# Reshaping a minibinder on a Paenibacillus PEGA domain protein

The surface covered by our binder was a largely hydrophobic patch of loops and helical turns, with a few charged side chains, on a PEGA domain-containing protein from Paenibacillus. The 68-residue starting design laid two helices across it.

Target sequence: MNSQSLLELKRLSQFVNKLRDFKIIINDSEVGIIKDGNIKEIRLEPGEYEIYLKIDWCRSNKYRFTISENEKIKLECGSPLTGSRIIIPFLIFFYISIGKNRYLYIKKNND

Starting binder: NEDEEEDKEIIALIKLIIDHIIALILMLKKNGGGKNTKKIIRTIIFHVIILLIIVSKFIYRKRKRKQQ

A model of the two together, with the target as the first chain:
């Protein structure tokens, strides 16, 4: 049986963290990195997975998904600290401390 | 060792603050002369001051450890 199961991860181009790579963690294993504004395609066997992004001691929410044979799942990642939020004093310090596990985000990409 | 791990954590903190300052500078360059220009400049100055304090404390602590 020939099946192609594909995870497409899109990282939005943003001013915040533009020069930094996000580590891609799937089922607690680092599988690669994704640069600002890039799309990364990851081939997966059918099954259940958990994905999150990491930078230094900070990470995204953990996103769980099931992928079937010949299914393409599209996800988006980036930083919630963007737009007008970047101007707010002290907000960065909240995100790298209390909010460190939400410093980045990953969600379903609904084009 | 413990001192080396502490230094790595402080350096990572410095990197994240620098990343934020860079983001603000890029925003200022793209949106210079806009309605938020004064707010962006003020926020850059604020974070640069904080960065200088953290770097100064880091250097001071490293020098104190070498004297001991």
């Amino acid at each position: 049986m020939n099946s192609q199961s594909l995870l497409e991860l899109k990282r939005l181009s943003q001013f915040v963290n533009k020069l930094r790579d996000f580590k891609i963690i799937i089922n607690d294993s680092e599988v690669g990195i994704i640069k600002d504004g890039n799309i990364k395609e990851i081939r997966l066997e059918p099954g259940e997975y958990e994905i999150y992004l990491k930078i230094d001691w900070c990470r995204s929410n953990k996103y769980r998904f099931t992928i079937s044979e010949n299914e393409k799942i599209k996800l988006e990642c980036g930083s919630p600290l963007t737009g007008s939020r970047i101007i707010i004093p002290f907000l960065i310090f909240f995100y790298i401390s209390i909010g460190k596990n939400r410093y980045l985000y990953i969600k379903k990409n609904n084009d | 060792n413990e001192d080396e791990e502490e230094d790595k954590e402080i350096i990572a903190l410095i990197k994240l603050i620098i990343d934020h300052i860079i983001a603000l500078i890029l925003m200022l360059k793209k949106n210079g002369g806009g309605k938020n220009t004064k707010k962006i400049i003020r926020t850059i100055i604020f974070h640069v001051i904080i960065l200088l304090i953290i770097v100064s404390k880091f250097i001071y602590r490293k020098r104190k450890r070498k004297q001991q």

Every structure and binding effect you will meet here was computed, not measured. A script chose the changes, always in the binder, and each variant was built on the best design so far and compared with it.

## Leu13 to Ile

We began in the binder's first helix, where Leu13 rested against the target's Trp57. The change to Ile was classified as neutral for predicted affinity, and Leu stayed. Ile still reached target Trp57, which gained the binder's Glu9 as a partner but lost its Leu16. The two hydrophobic isomers apparently served about equally well.

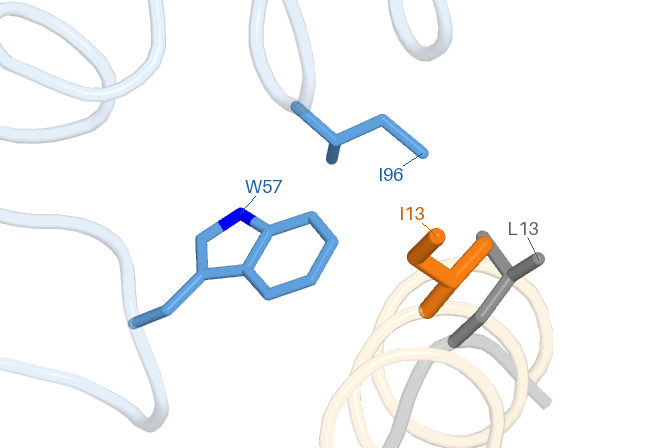
Leu13 to Ile near target Trp57 and Ile96, with the old side chain gray, the new one orange and target residues blue. Each close-up shows one of several predicted models, with close polar atoms joined by dashes; the text goes by what most predictions agree on, which may be fewer bonds.

## Glu9 to Lys and Thr43 to Ser

Let's talk about a pair. Glu9 only grazed target Trp57, while Thr43, in the second helix, lay against target Ile87 and hydrogen-bonded to its backbone. Together the changes helped predicted binding, and both were carried forward.

Lys remained peripheral, Ser kept both of threonine's interactions, and the binder's Ala23 lost touch with target Ile86. These contacts explained little, and neither change could be credited alone.

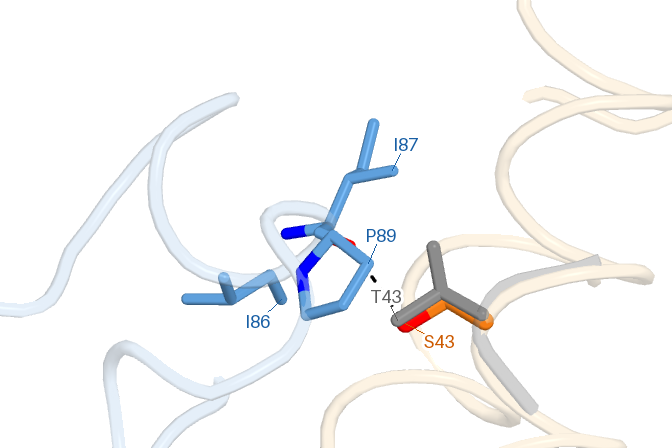
Thr43 to Ser beside target Ile86, Ile87 and Pro89.

## Ala23 to Val

Ala23 sat against the target's Phe15 and Val16. With Val there, predicted binding was greatly weakened relative to the best design so far, so Ala stayed. The complex could no longer be modelled reliably. Valine branches right beside the backbone, and its extra methyl groups probably did not fit.

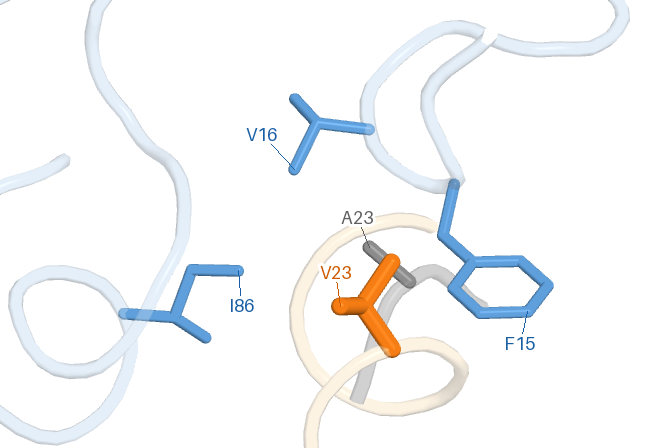
Ala23 to Val with target Phe15, Val16 and Ile86.

## Ser43 to Tyr and Ile50 to Lys

Ser43 held the hydrogen bond to target Ile87, and Ile50 leaned on target Phe93. In this variant, predicted binding was sharply diminished, and both changes were dropped. No dependable arrangement emerged. A large ring might have crowded a close backbone contact, or a charge might have spoiled a hydrophobic one; we could not tell which.

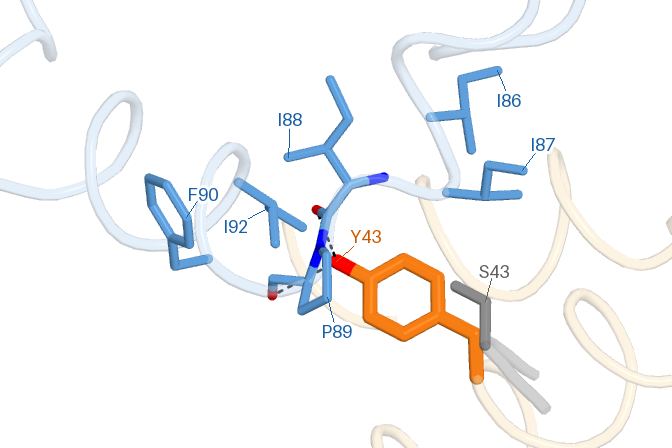
Ser43 to Tyr among target Ile86, Ile87, Ile88, Pro89, Phe90 and Ile92.

## Ala12 to Leu and Phe46 to Ala

Ala12 met the target's Asp56 and Trp57, and Phe46 covered its Pro89 and Phe90. Computed against the best design so far, the outcome was strongly negative for binding, and neither change survived. The binder's placement became uncertain. Added bulk at 12, lost hydrophobic surface at 46, or both could have been responsible.

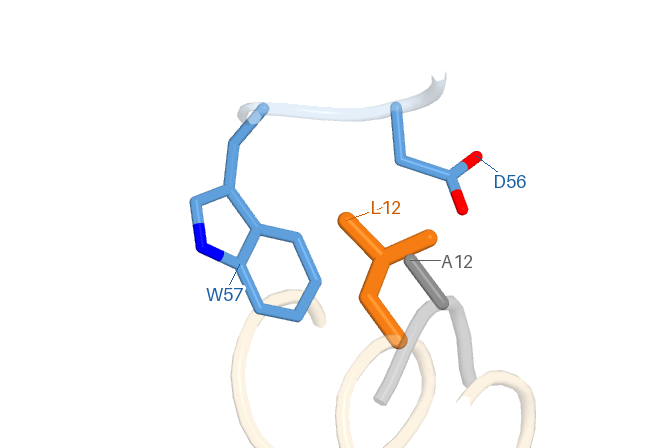
Ala12 to Leu next to target Asp56 and Trp57.

## Leu26 to Val

Leu26 lay across target Phe15 and Lys18. In comparison to the best design so far, the binder carrying Val showed a loss of predicted affinity, and Leu was retained. There was no trustworthy structure to inspect, but the shorter valine may have lacked the hydrophobic reach to cover both partners.

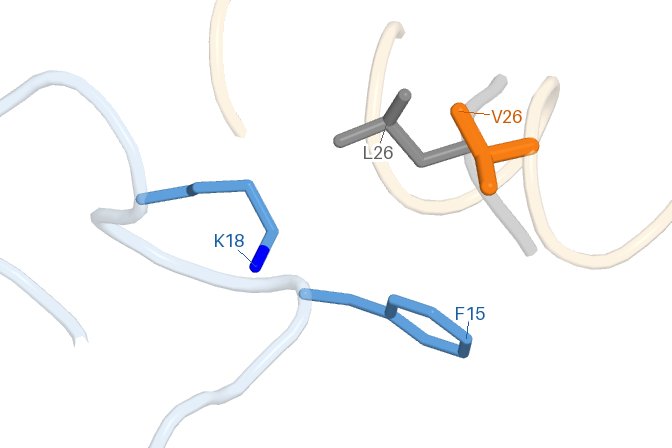
Leu26 to Val facing target Phe15 and Lys18.

## Glu2 to Pro

Glu2, at the start of the first helix, had no lasting contact with the target. Pro was classified as neutral for predicted affinity and was not adopted. It made no lasting contact either, although the binder's His47 slipped off target Phe93. Proline is usually tolerated in a helix's first turn, which may explain the indifference.

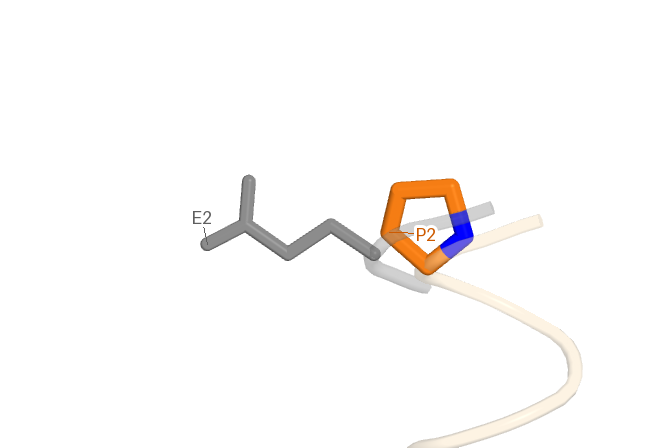
Glu2 to Pro, with no target residue close enough to be drawn.

## Phe46 to Leu

Let's return to Phe46, on target Pro89 and Phe90. Changing it to Leu helped predicted binding, and this became the best design so far.

Leu kept both partners. Next door, the binder's His47 left target Phe93 to lie against Phe90 and hydrogen-bond to its backbone, and the binder's Ile50 also reached that ring. A smaller side chain that was still hydrophobic seems to have let the second helix settle more snugly.

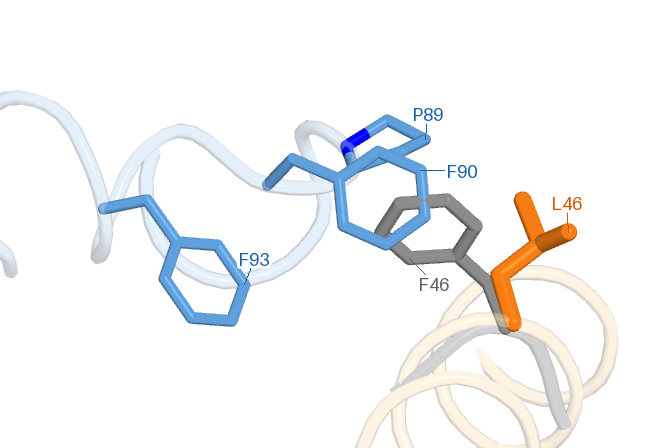
Phe46 to Leu with target Pro89, Phe90 and Phe93.

## Leu16 to Ile and Leu26 to Glu

By now Leu16 touched only target Trp57, while Leu26 still spanned target Phe15 and Lys18. Predicted binding of this double variant was weakened relative to the best design so far, and it was set aside.

Ile added target Ile92 and Ile96, though the binder's Leu13 lost target Trp57. Glu kept target Phe15 but lost Lys18, despite the opposite charge. Giving up a hydrophobic side chain at 26 was a plausible cause, but Ile was never tested alone.

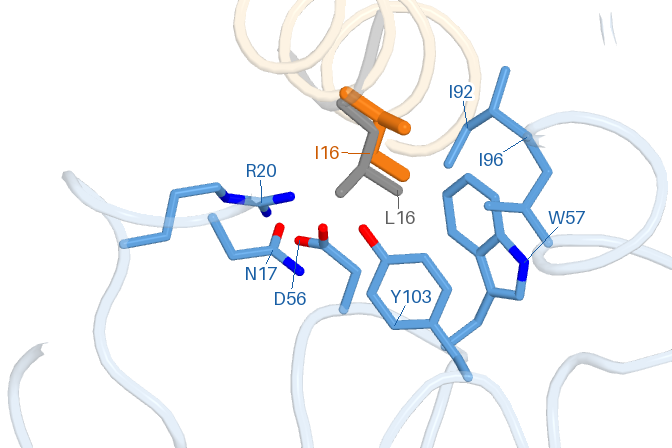
Leu16 to Ile near target Arg20, Asp56, Trp57, Ile92, Ile96 and Tyr103.

## Leu16 to Phe

Again the starting point was Leu16 against target Trp57. With Phe in its place, predicted binding was enhanced, and the change was kept.

The ring touched the target's Ile55, Asp56, Trp57, Cys58, Ile96 and Tyr103, suggesting that it filled a pocket leucine had left partly empty. The binder's Leu13 moved from target Trp57 to Phe93, its Lys15 reached target Arg20, and its Ser43 eased off target Ile87 while keeping the hydrogen bond.

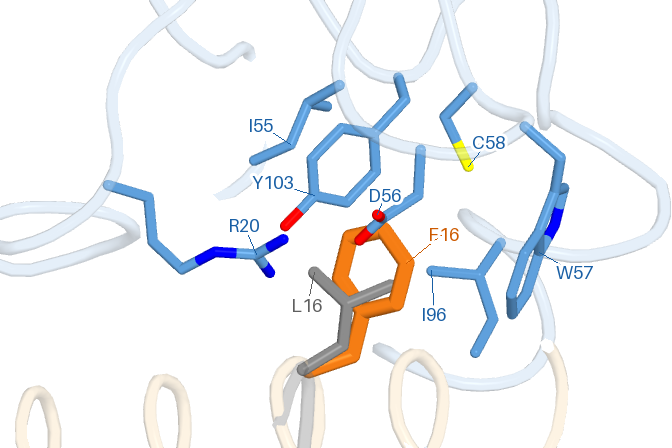
Leu16 to Phe among target Ile55, Asp56, Trp57, Cys58, Ile96 and Tyr103.

## Lys30 to Ala

Lys30 rested on target Phe15. Computed against the best design so far, Ala was flat for binding, so Lys remained. Alanine still touched the ring, suggesting that lysine's long chain and charge contributed little.

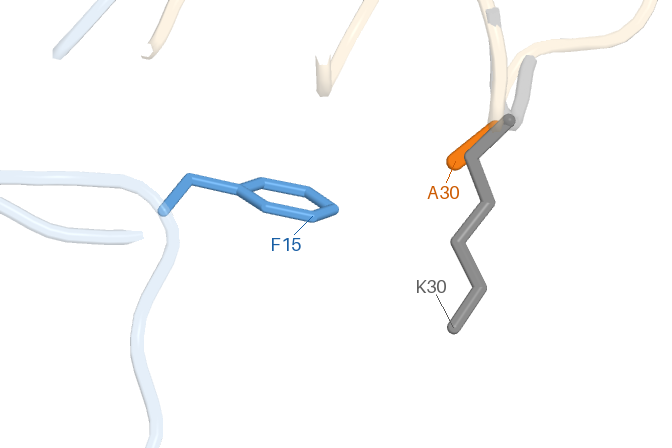
Lys30 to Ala beside target Phe15.

## Ala23 to Phe

Ala23 still faced target Phe15 and Val16. In comparison to the best design so far, the binder carrying Phe showed a large loss of predicted affinity and was discarded. As with Val, no convincing complex formed in the models. Two larger hydrophobic residues had now fared badly here, which pointed to a lack of room.

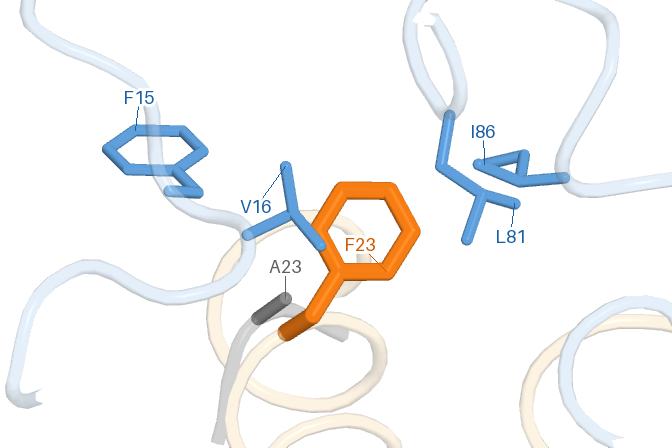
Ala23 to Phe with target Phe15, Val16, Leu81 and Ile86.

## Met27 to Ile

Met27 reached the target's Phe15, Gly83, Ile86 and Ile87. Ile was classified as reducing predicted affinity, and Met stayed.

Ile kept only target Phe15 and Ile86. The binder's His20 also lost its hydrogen bond to the backbone of target Ile86, while its Leu13 and Leu26 lost target Phe93 and Lys18, respectively. Methionine's long, flexible chain probably fitted where a branched one shifted the helix.

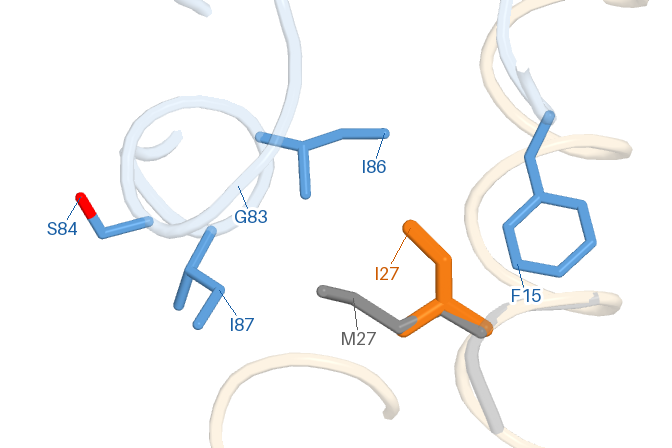
Met27 to Ile near target Phe15, Gly83, Ser84, Ile86 and Ile87.

## Lys15 to Asn and Asp19 to Tyr

Let's talk about the binder's Lys15 and Asp19, which both touched target Arg20; the salt bridge Asp19 had made in the starting design was already gone. The pair helped predicted binding, and both changes went forward.

Asn hardly reached target Arg20, whereas Tyr lay against it and target Leu19. The binder's Ile22 joined in on that leucine, and its Ser43 settled back against target Ile87. The ring's broader coverage could have helped, as could removing a positive charge near an arginine, but the effects were not separated.

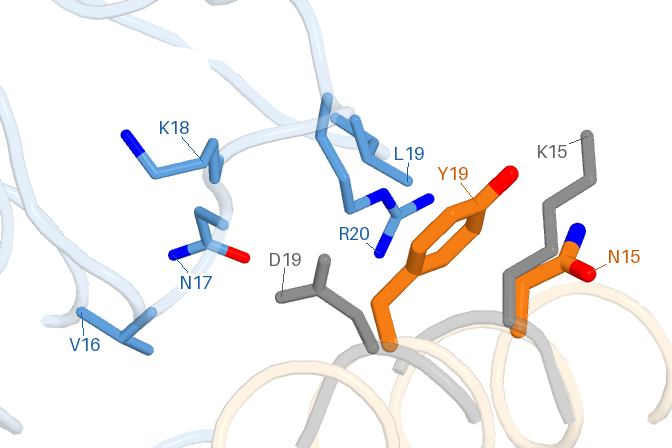
Asp19 to Tyr and Lys15 to Asn along target Val16, Asn17, Lys18, Leu19 and Arg20.

## Lys39 to Arg

Lys39 merely brushed target Ile87. With Arg, predicted binding was essentially unchanged relative to the best design so far, and Lys stayed. Arg made fuller contact with that isoleucine, but apparently added little beside a residue the binder already covered.

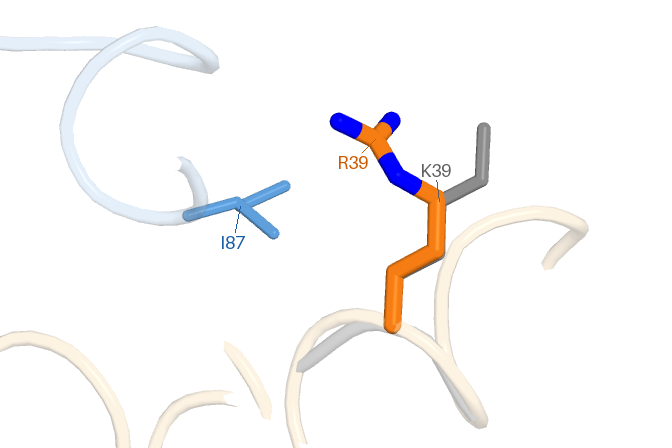
Lys39 to Arg beside target Ile87.

## Asn36 to Tyr

Asn36 also touched target Ile87. In the Tyr variant, predicted binding was preserved without a clear gain, so Asn remained. The ring found no new partner, which suggests it had no pocket to fill.

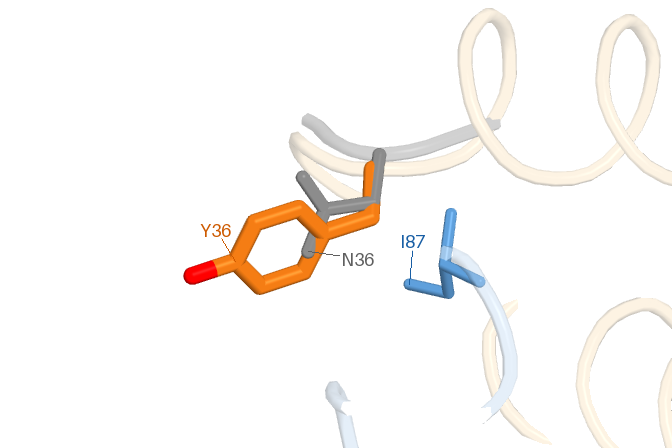
Asn36 to Tyr beside target Ile87.

## What this target wants from a binder

The best design overall carried Glu9 to Lys, Lys15 to Asn, Leu16 to Phe, Asp19 to Tyr, Thr43 to Ser and Phe46 to Leu. Its predicted binding was far better than the starting design's, and its interface was modelled with confidence.

Final binder: NEDEEEDKKIIALINFIIYHIIALILMLKKNGGGKNTKKIIRSIILHVIILLIIVSKFIYRKRKRKQQ

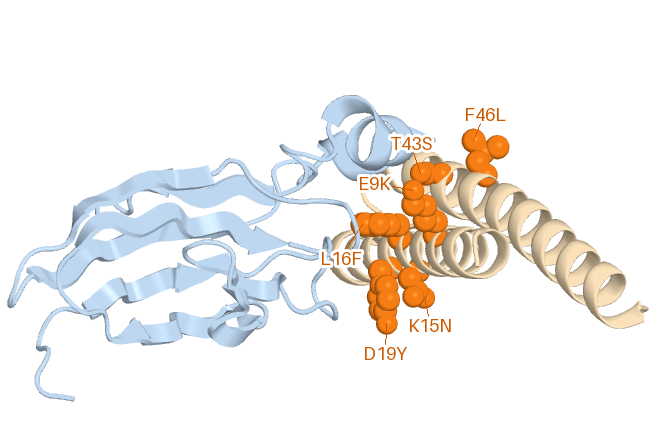
The whole final complex, with the target pale blue, the binder pale orange and side chains that differ from the start as orange spheres.

On the binder's first helix, the predictions favored an aromatic ring at 16 for the pocket by target Trp57 and Tyr103. Around target Phe15 they favored a tiny Ala at 23, a Leu at 26 and a flexible Met at 27. Tyr19, over target Leu19 and Arg20, was favored only in company with Asn15.

On the second helix, they favored a medium-sized hydrophobic residue at 46, against target Pro89 and Phe90. The binder's His20, Ser43 and His47 supplied hydrogen bonds to the backbone of target Ile86, Ile87 and Phe90, respectively, though neither histidine was varied. The changes tried at binder positions 2, 13, 30, 36 and 39 made little predicted difference.

The predictions argued most clearly against enlarging binder position 23 or putting shorter, beta-branched residues at 26 and 27. Bulk at 12 or 43, Ala at 46, and charge at 26 or 50 were suspect too, but were seen only in pairs. Overall, they favored hydrophobic side chains sized to the space this surface offered.